# Substitutions in a nanobody designed against Gemmata XisI

The target is the XisI protein from Gemmata.

Target sequence: MDKLTGYRRAVRHVLDGYASWLARPGSSIRYEVVFDPVLDHFELVRFGWDGGRRVHGVMFHLDIIDGKIWVRYDGTDRPIAEELVRAGVPKGDIVLAEHPPEVRPHTGYGVG

Starting nanobody, numbered sequentially along the chain: EVQLVESGGGLVQAGGSLRLSCVASGITISDSTLAWYRQPPGNERDWVATIFFTNTEYADSVKGRFTVSRDNAKNTLYLQMNSLEPEDTATYYCWDLFEDIWGQGTLVTVSS

Predicted complex (target, then binder):
């Protein structure tokens, strides 16, 4: 087992946890994990209908690049980086990519 | 069949120490991500610590007091708990991320 395999499992586990946490009984809105471990692109997508209004959007976008997890988008107030740490990913291997590069050294996470 | 069995819980006075064990069968723990969680009476299950390869991570509330480790020859995960406080009273569970399984738990009661 190498660390990259462990990171992909951590990403899957964390995204599945969010999908379960966000789901509402009786709602026509779905949360689905898009999990591409070949190219290392991962998303949680939210879609469906809220009454008469169409809903479609990305809740999370993660990439794995050179052994680090890049958080491209975090659409919640429950930070996915903290969940990745709890799943065994060192902070130095998590890049908060919603910040510009010059801010990243000050986050306590990785710089890329 | 994969199983995790916790032991080592009990009654201990504040300021004391206790070591919990989690014996795994059906998996090799050296290749997995393993964690300790705890559930205080009447509360949600809270994350305590995670180990993956040589990376260890701790909840802020236990950092400096608790140490997670494993003995690969015994296929056993440990939680060394020092400087125990009444707020540490909980049922402690071990969890394996790769198989997504939990142990049955072991009760720790810290008296003042």
């Amino acid at each position: 087992m190498d660390k990259l395999t462990g990171y992909r499992r951590a990403v899957r586990h964390v995204l599945d946890g969010y999908a379960s946490w966000l789901a509402r009984p009786g709602s026509s809105i779905r949360y689905e994990v898009v999990f591409d471990p070949v190219l290392d692109h991962f998303e949680l997508v939210r879609f469906g209908w809220d009454g008469g209004r169409r809903v479609h959007g990305v809740m999370f976008h993660l990439d794995i690049i050179d052994g680090k997890i890049w958080v491209r988008y975090d659409g919640t107030d429950r930070p996915i980086a903290e969940e990745l740490v709890r799943a065994g990913v060192p902070k130095g291997d998590i890049v908060l990519a919603e910040h510009p590069p010059e801010v990243r050294p000050h986050t306590g996470y990785g710089v890329g | 069949e994969v199983q995790l069995v916790e032991s080592g819980g009990g009654l201990v006075q504040a300021g004391g120490s206790l070591r919990l064990s989690c014996v795994a069968s059906g998996i090799t723990i050296s290749d997995s991500t393993l964690a300790w969680y705890r559930q205080p009476p009447g509360n949600e299950r809270d994350w305590v610590a995670t180990i993956f390869f040589t990376n260890t991570e701790y909840a802020d509330s236990v950092k400096g007091r608790f140490t997670v480790s494993r003995d690969n020859a015994k296929n056993t995960l440990y939680l060394q708990m020092n400087s125990l406080e009444p707020e540490d009273t909980a049922t402690y569970y071990c969890w394996d991320l790769f198989e997504d399984i939990w142990g049955q738990g072991t009760l720790v009661t810290v008296s003042s």

All structures and outcomes described here come from computation rather than experiment.

## F to L at position 52

Relative to the starting design, F to L at position 52 makes a roughly equivalent predicted binder. In CDR2, the binder's F52 rests against target K3, G6 and Y7. Leucine keeps G6 and Y7 and trades K3 for G88, while binder N55 moves its hydrogen bond from target G88 to Y7. These adjustments may compensate for the missing ring. The starting sequence remains the working design.

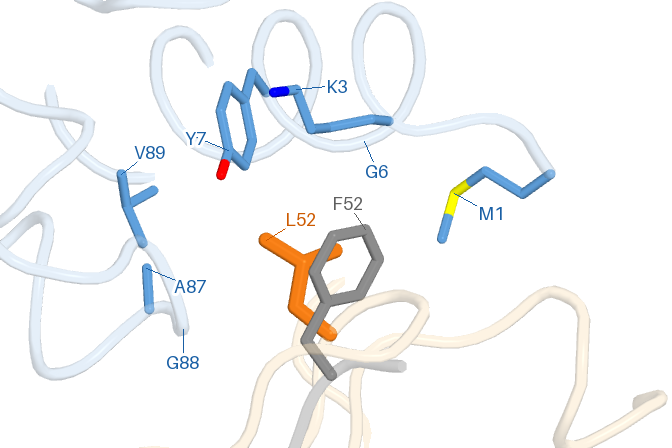
F to L at position 52, with the old side chain gray, the new one orange, and target residues including K3, G6, Y7 and G88 blue. Each close-up shows one of several predicted models, with close polar atoms joined by dashes; the description keeps to bonds found in a majority of the models.

## T to L at position 50

The predicted effect of T to L at position 50 is much weaker binding. The binder's T50, in CDR2, lies against target R86 and hydrogen-bonds to its backbone. The variant cannot be placed reliably, perhaps because leucine adds bulk and lacks the hydroxyl. T50 stays.

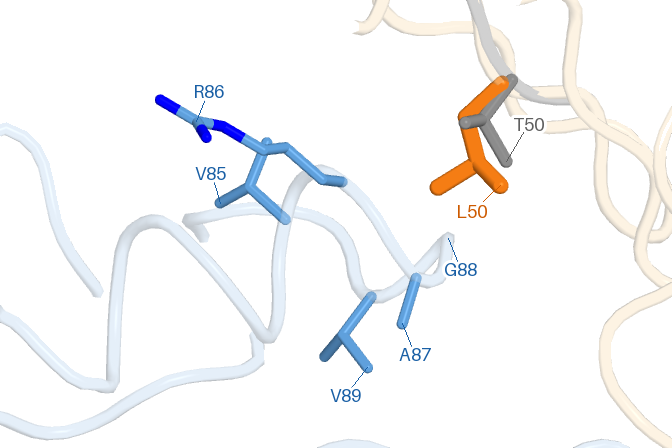
T to L at position 50, overlaid on the earlier pose near target R86, A87 and G88.

## F to I at position 52

F to I at position 52 is predicted to make the nanobody bind far worse. No dependable binding arrangement replaces the ring's contacts with target K3, G6 and Y7. Since leucine is tolerated in this same background, isoleucine's branching close to the backbone may be the difficulty. F52 is kept.

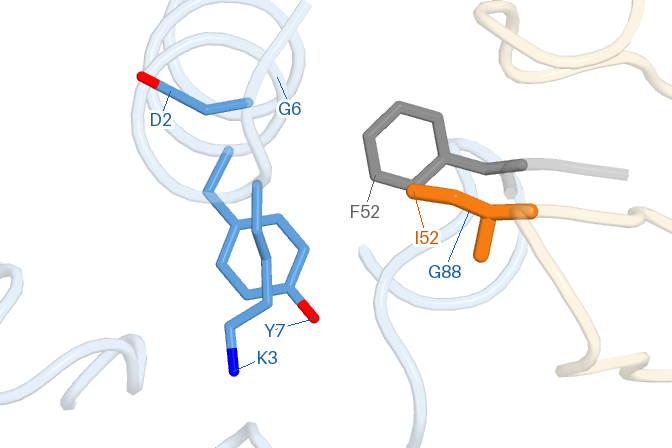
F to I at position 52, beside target K3, G6 and Y7.

## N to Q at position 55

The variant with N to Q at position 55 is expected to engage the target far less strongly than the working design. Binder N55, in CDR2, hydrogen-bonds to the backbone of target G88 and touches P90. Glutamine yields no trustworthy complex. Its extra methylene may carry the amide past its partner, and N55 stays.

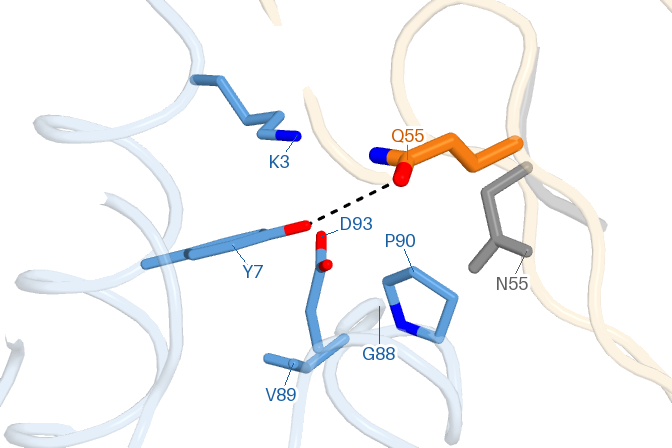
N to Q at position 55, near target Y7, G88 and P90.

## L to F at position 97

For L to F at position 97, the predicted binding outlook is strongly negative. The binder's L97, in CDR3, sits among target R9, H13 and A87. With phenylalanine the nanobody's placement becomes uncertain, suggesting that a larger, rigid ring does not fit here. The substitution is dropped.

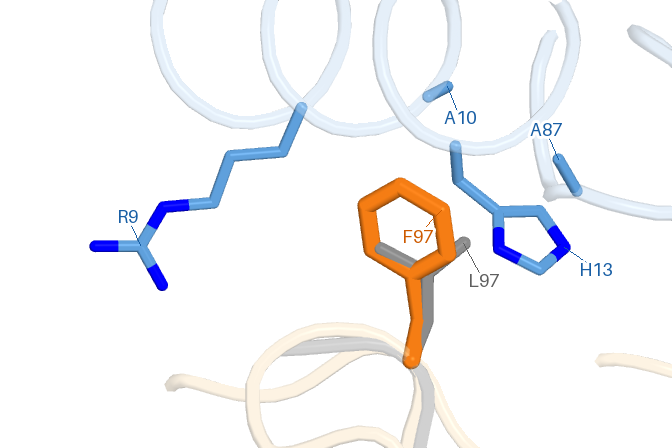
L to F at position 97, overlaid on the earlier pose with target R9, A10, H13 and A87.

## L to P at position 97

Relative to the working design, L to P at position 97 makes a far poorer predicted binder. The nanobody docks differently, with proline against target S20 instead of R9, H13 and A87. Proline has less reach and restricts the backbone, so it may reshape CDR3. L97 remains.

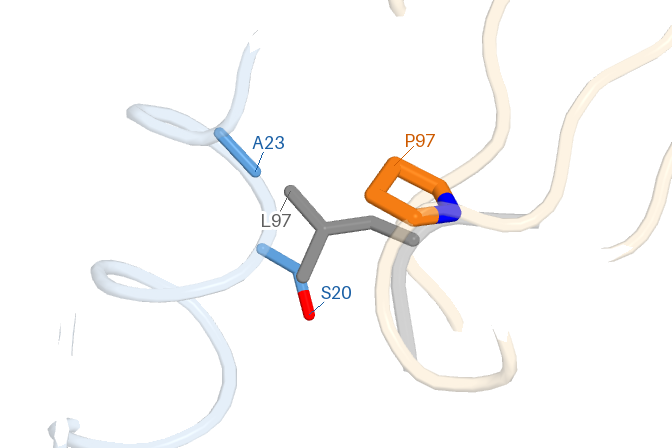
L to P at position 97, with the old binder overlaid on the new pose near target S20 and A23.

## T to V at position 50

The expected effect of T to V at position 50 is that binding gets much weaker. Valine is nearly threonine's shape but cannot make its hydrogen bond to the backbone of target R86, and no reliable complex emerges. Together with the leucine result, this points to the hydroxyl as the important feature. T50 is retained.

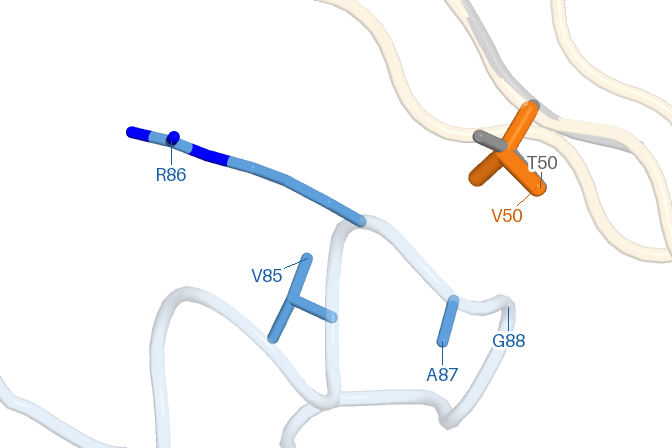
T to V at position 50, overlaid on the earlier pose beside target V85 through G88.

## F to L at position 53

F to L at position 53 is predicted to make the nanobody bind better. In CDR2, phenylalanine touches target D2 and K3. Leucine keeps only K3, while neighboring binder F52 gains target M1. The smaller side chain may let the loop settle against the target's N-terminus. This variant becomes the working design.

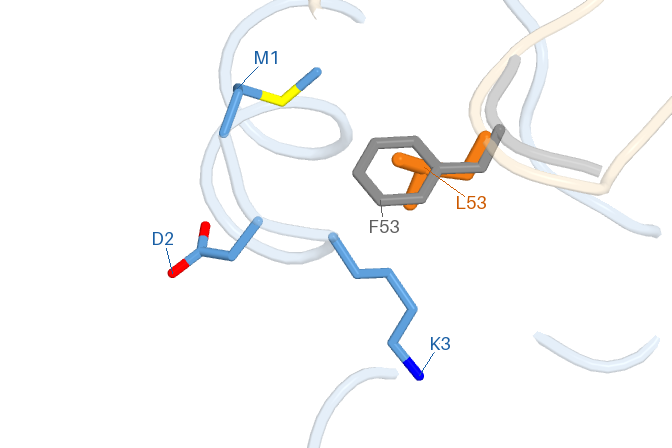
F to L at position 53, with target M1, D2 and K3.

## L to D at position 97

The variant with L to D at position 97 is expected to engage the target less strongly than the working design. Aspartate forms a salt bridge with target R9 but gives up H13 and A87. Binder F98 also loses target M1 and G6, along with its backbone hydrogen bond to R9.

Binder D31 gains a backbone hydrogen bond to target R9, and binder F52 reaches target G88. Apparently these gains and the charge pair do not repay the lost packing. L97 stays.

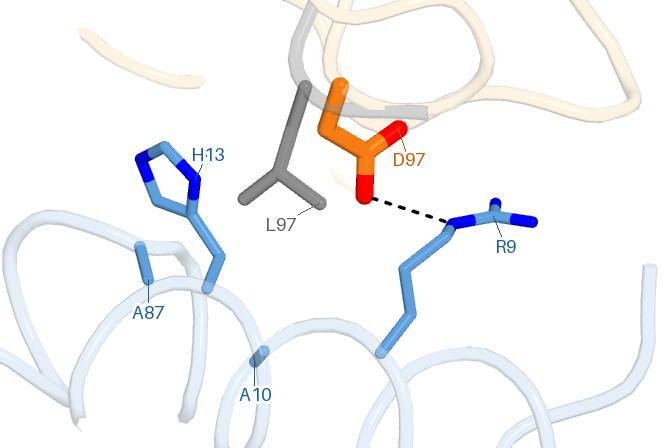
L to D at position 97, among target R9, A10, H13 and A87.

## D to E at position 31

For D to E at position 31, the predicted binding outlook is about neutral. Either side chain at this CDR1 position touches target M1, so added length with the same charge seems to matter little. The working design keeps D31.

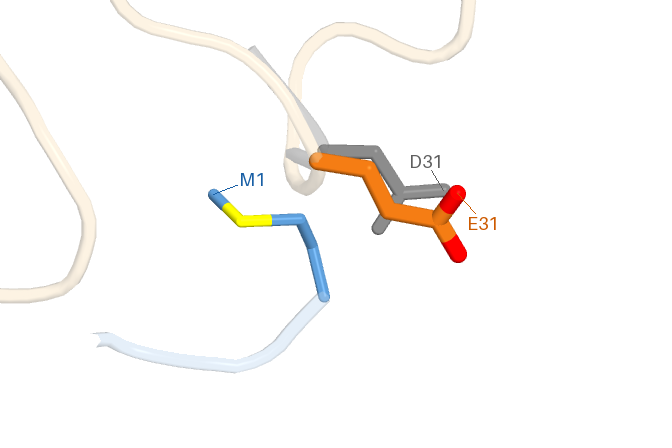
D to E at position 31, beside target M1.

## D to M at position 31

Compared with the working design, D to M at position 31 gives a much poorer predicted binder. Methionine still touches target M1, but binder F52 loses that residue, and binder L97 exchanges target R9 and A87 for A10. Replacing an acid with a hydrophobic chain may shift how the loops sit. D31 is kept.

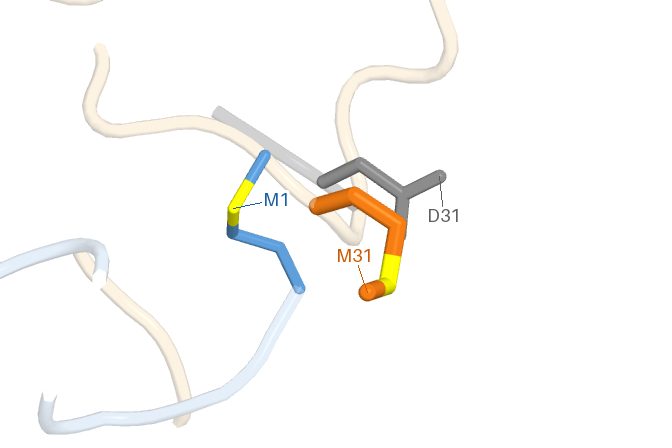
D to M at position 31, next to target M1.

## D to N at position 100

The predicted effect of D to N at position 100 is stronger binding. Neither residue at this CDR3 position makes a persistent contact with the target, so contacts do not explain the gain. Removing the charge might act indirectly on the loop. N100 joins L53 in the working design.

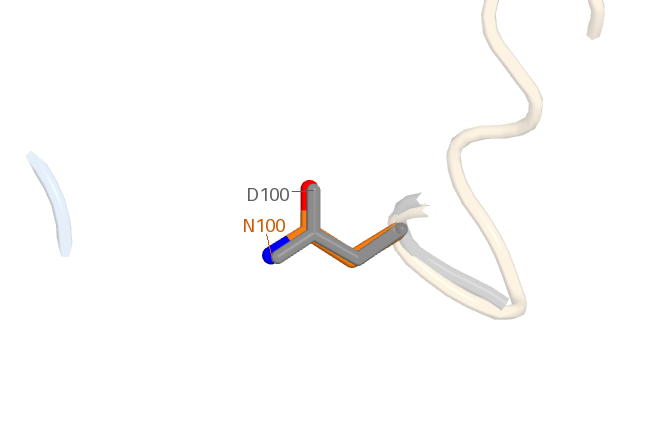
D to N at position 100, with no target residue near enough to draw.

## F to L at position 52, alongside L53 and N100

In this background, F to L at position 52 is predicted to make the nanobody bind far worse. The ring covers target M1, K3, G6 and Y7, whereas the leucine variant has no convincing placement.

The same substitution is about neutral in the starting design, so its effect depends on context. Perhaps CDR2 can spare either aromatic ring but not both, although a role for N100 is not excluded. F52 stays.

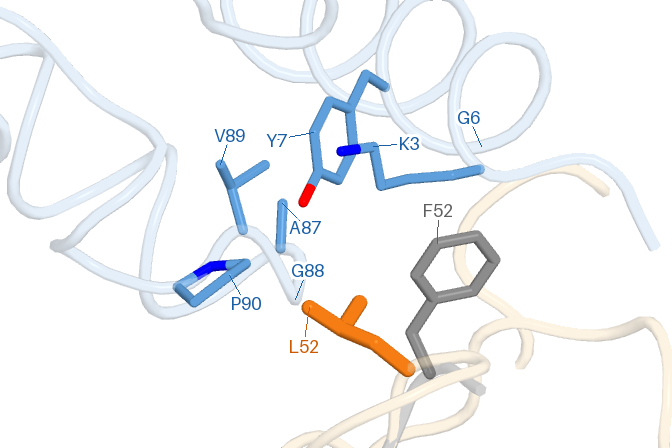
F to L at position 52, overlaid on the earlier pose near target K3, G6, Y7 and G88.

## T to S at position 33

The variant with T to S at position 33 is expected to engage the target more strongly than the working design. In CDR1, threonine only grazes target A87, while serine hydrogen-bonds to its backbone. Removing the methyl group plausibly lets the hydroxyl approach.

Binder T50 adds target A87 and G88, binder F52 trades target M1 and K3 for A10, and binder D31 leaves target M1. S33 is carried forward.

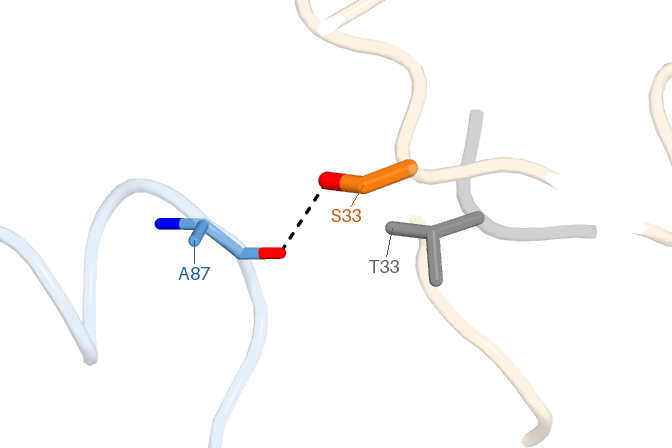
T to S at position 33, beside target A87.

## T to W at position 50

For T to W at position 50, the predicted binding outlook is strongly negative. Threonine now fits against target R86, A87 and G88 while keeping its hydrogen bond. Tryptophan gives no credible complex, probably because it removes the hydroxyl and crowds this stretch of backbone. T50 remains.

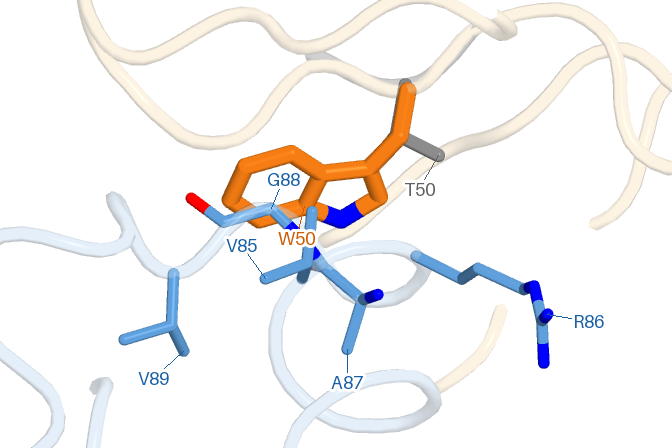
T to W at position 50, overlaid on the earlier pose along target V85 through V89.

## S to V at position 33

Relative to the working design, S to V at position 33 makes a far poorer predicted binder. Valine loses the hydrogen bond and only brushes target A87. Binder T50 loses packing against target R86 and A87, and binder F52 loses target A10, despite new contacts from binder D31, W95 and L97. With the threonine result, this suggests a preference for a small, unbranched side chain bearing a hydroxyl. S33 stays.

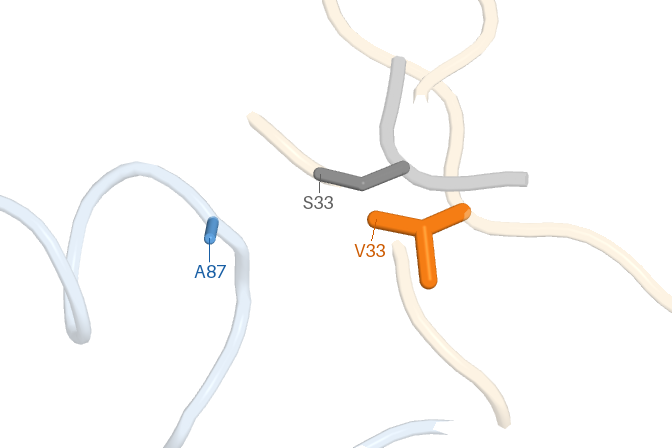
S to V at position 33, next to target A87.

## The final design and what the target favors

The best design combines T to S at position 33, F to L at position 53 and D to N at position 100. It is predicted to bind far better than the starting nanobody, with a confidently modelled interface.

Final sequence: EVQLVESGGGLVQAGGSLRLSCVASGITISDSSLAWYRQPPGNERDWVATIFLTNTEYADSVKGRFTVSRDNAKNTLYLQMNSLEPEDTATYYCWDLFENIWGQGTLVTVSS

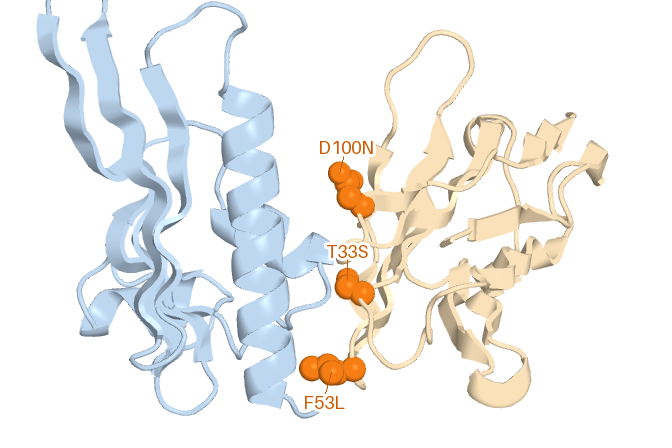
The final complex, with the target pale blue, the binder pale orange and the side chains that differ from the start as orange spheres.

The predictions favor short polar side chains facing the target's backbone where a helix runs into a loop. Binder T50, S33 and N55 hydrogen-bond to target R86, A87 and G88, respectively.

Hydrophobic packing surrounds these bonds, with an aromatic binder F52 against target G6, Y7, A10 and G88, binder L53 against target M1, K3 and Y7, and binder L97 against target H13 and A87. Binder W47, E57 and F98 also make contacts, but no variant tests them. Asparagine is favored over aspartate at binder position 100, and either acid over methionine at 31.

The predictions argue against hydrophobic replacements for the binder's hydroxyls at 33 and 50, a longer amide at 55, removal of the ring at 52 once L53 and N100 are present, and a ring, proline or acid in place of leucine at 97.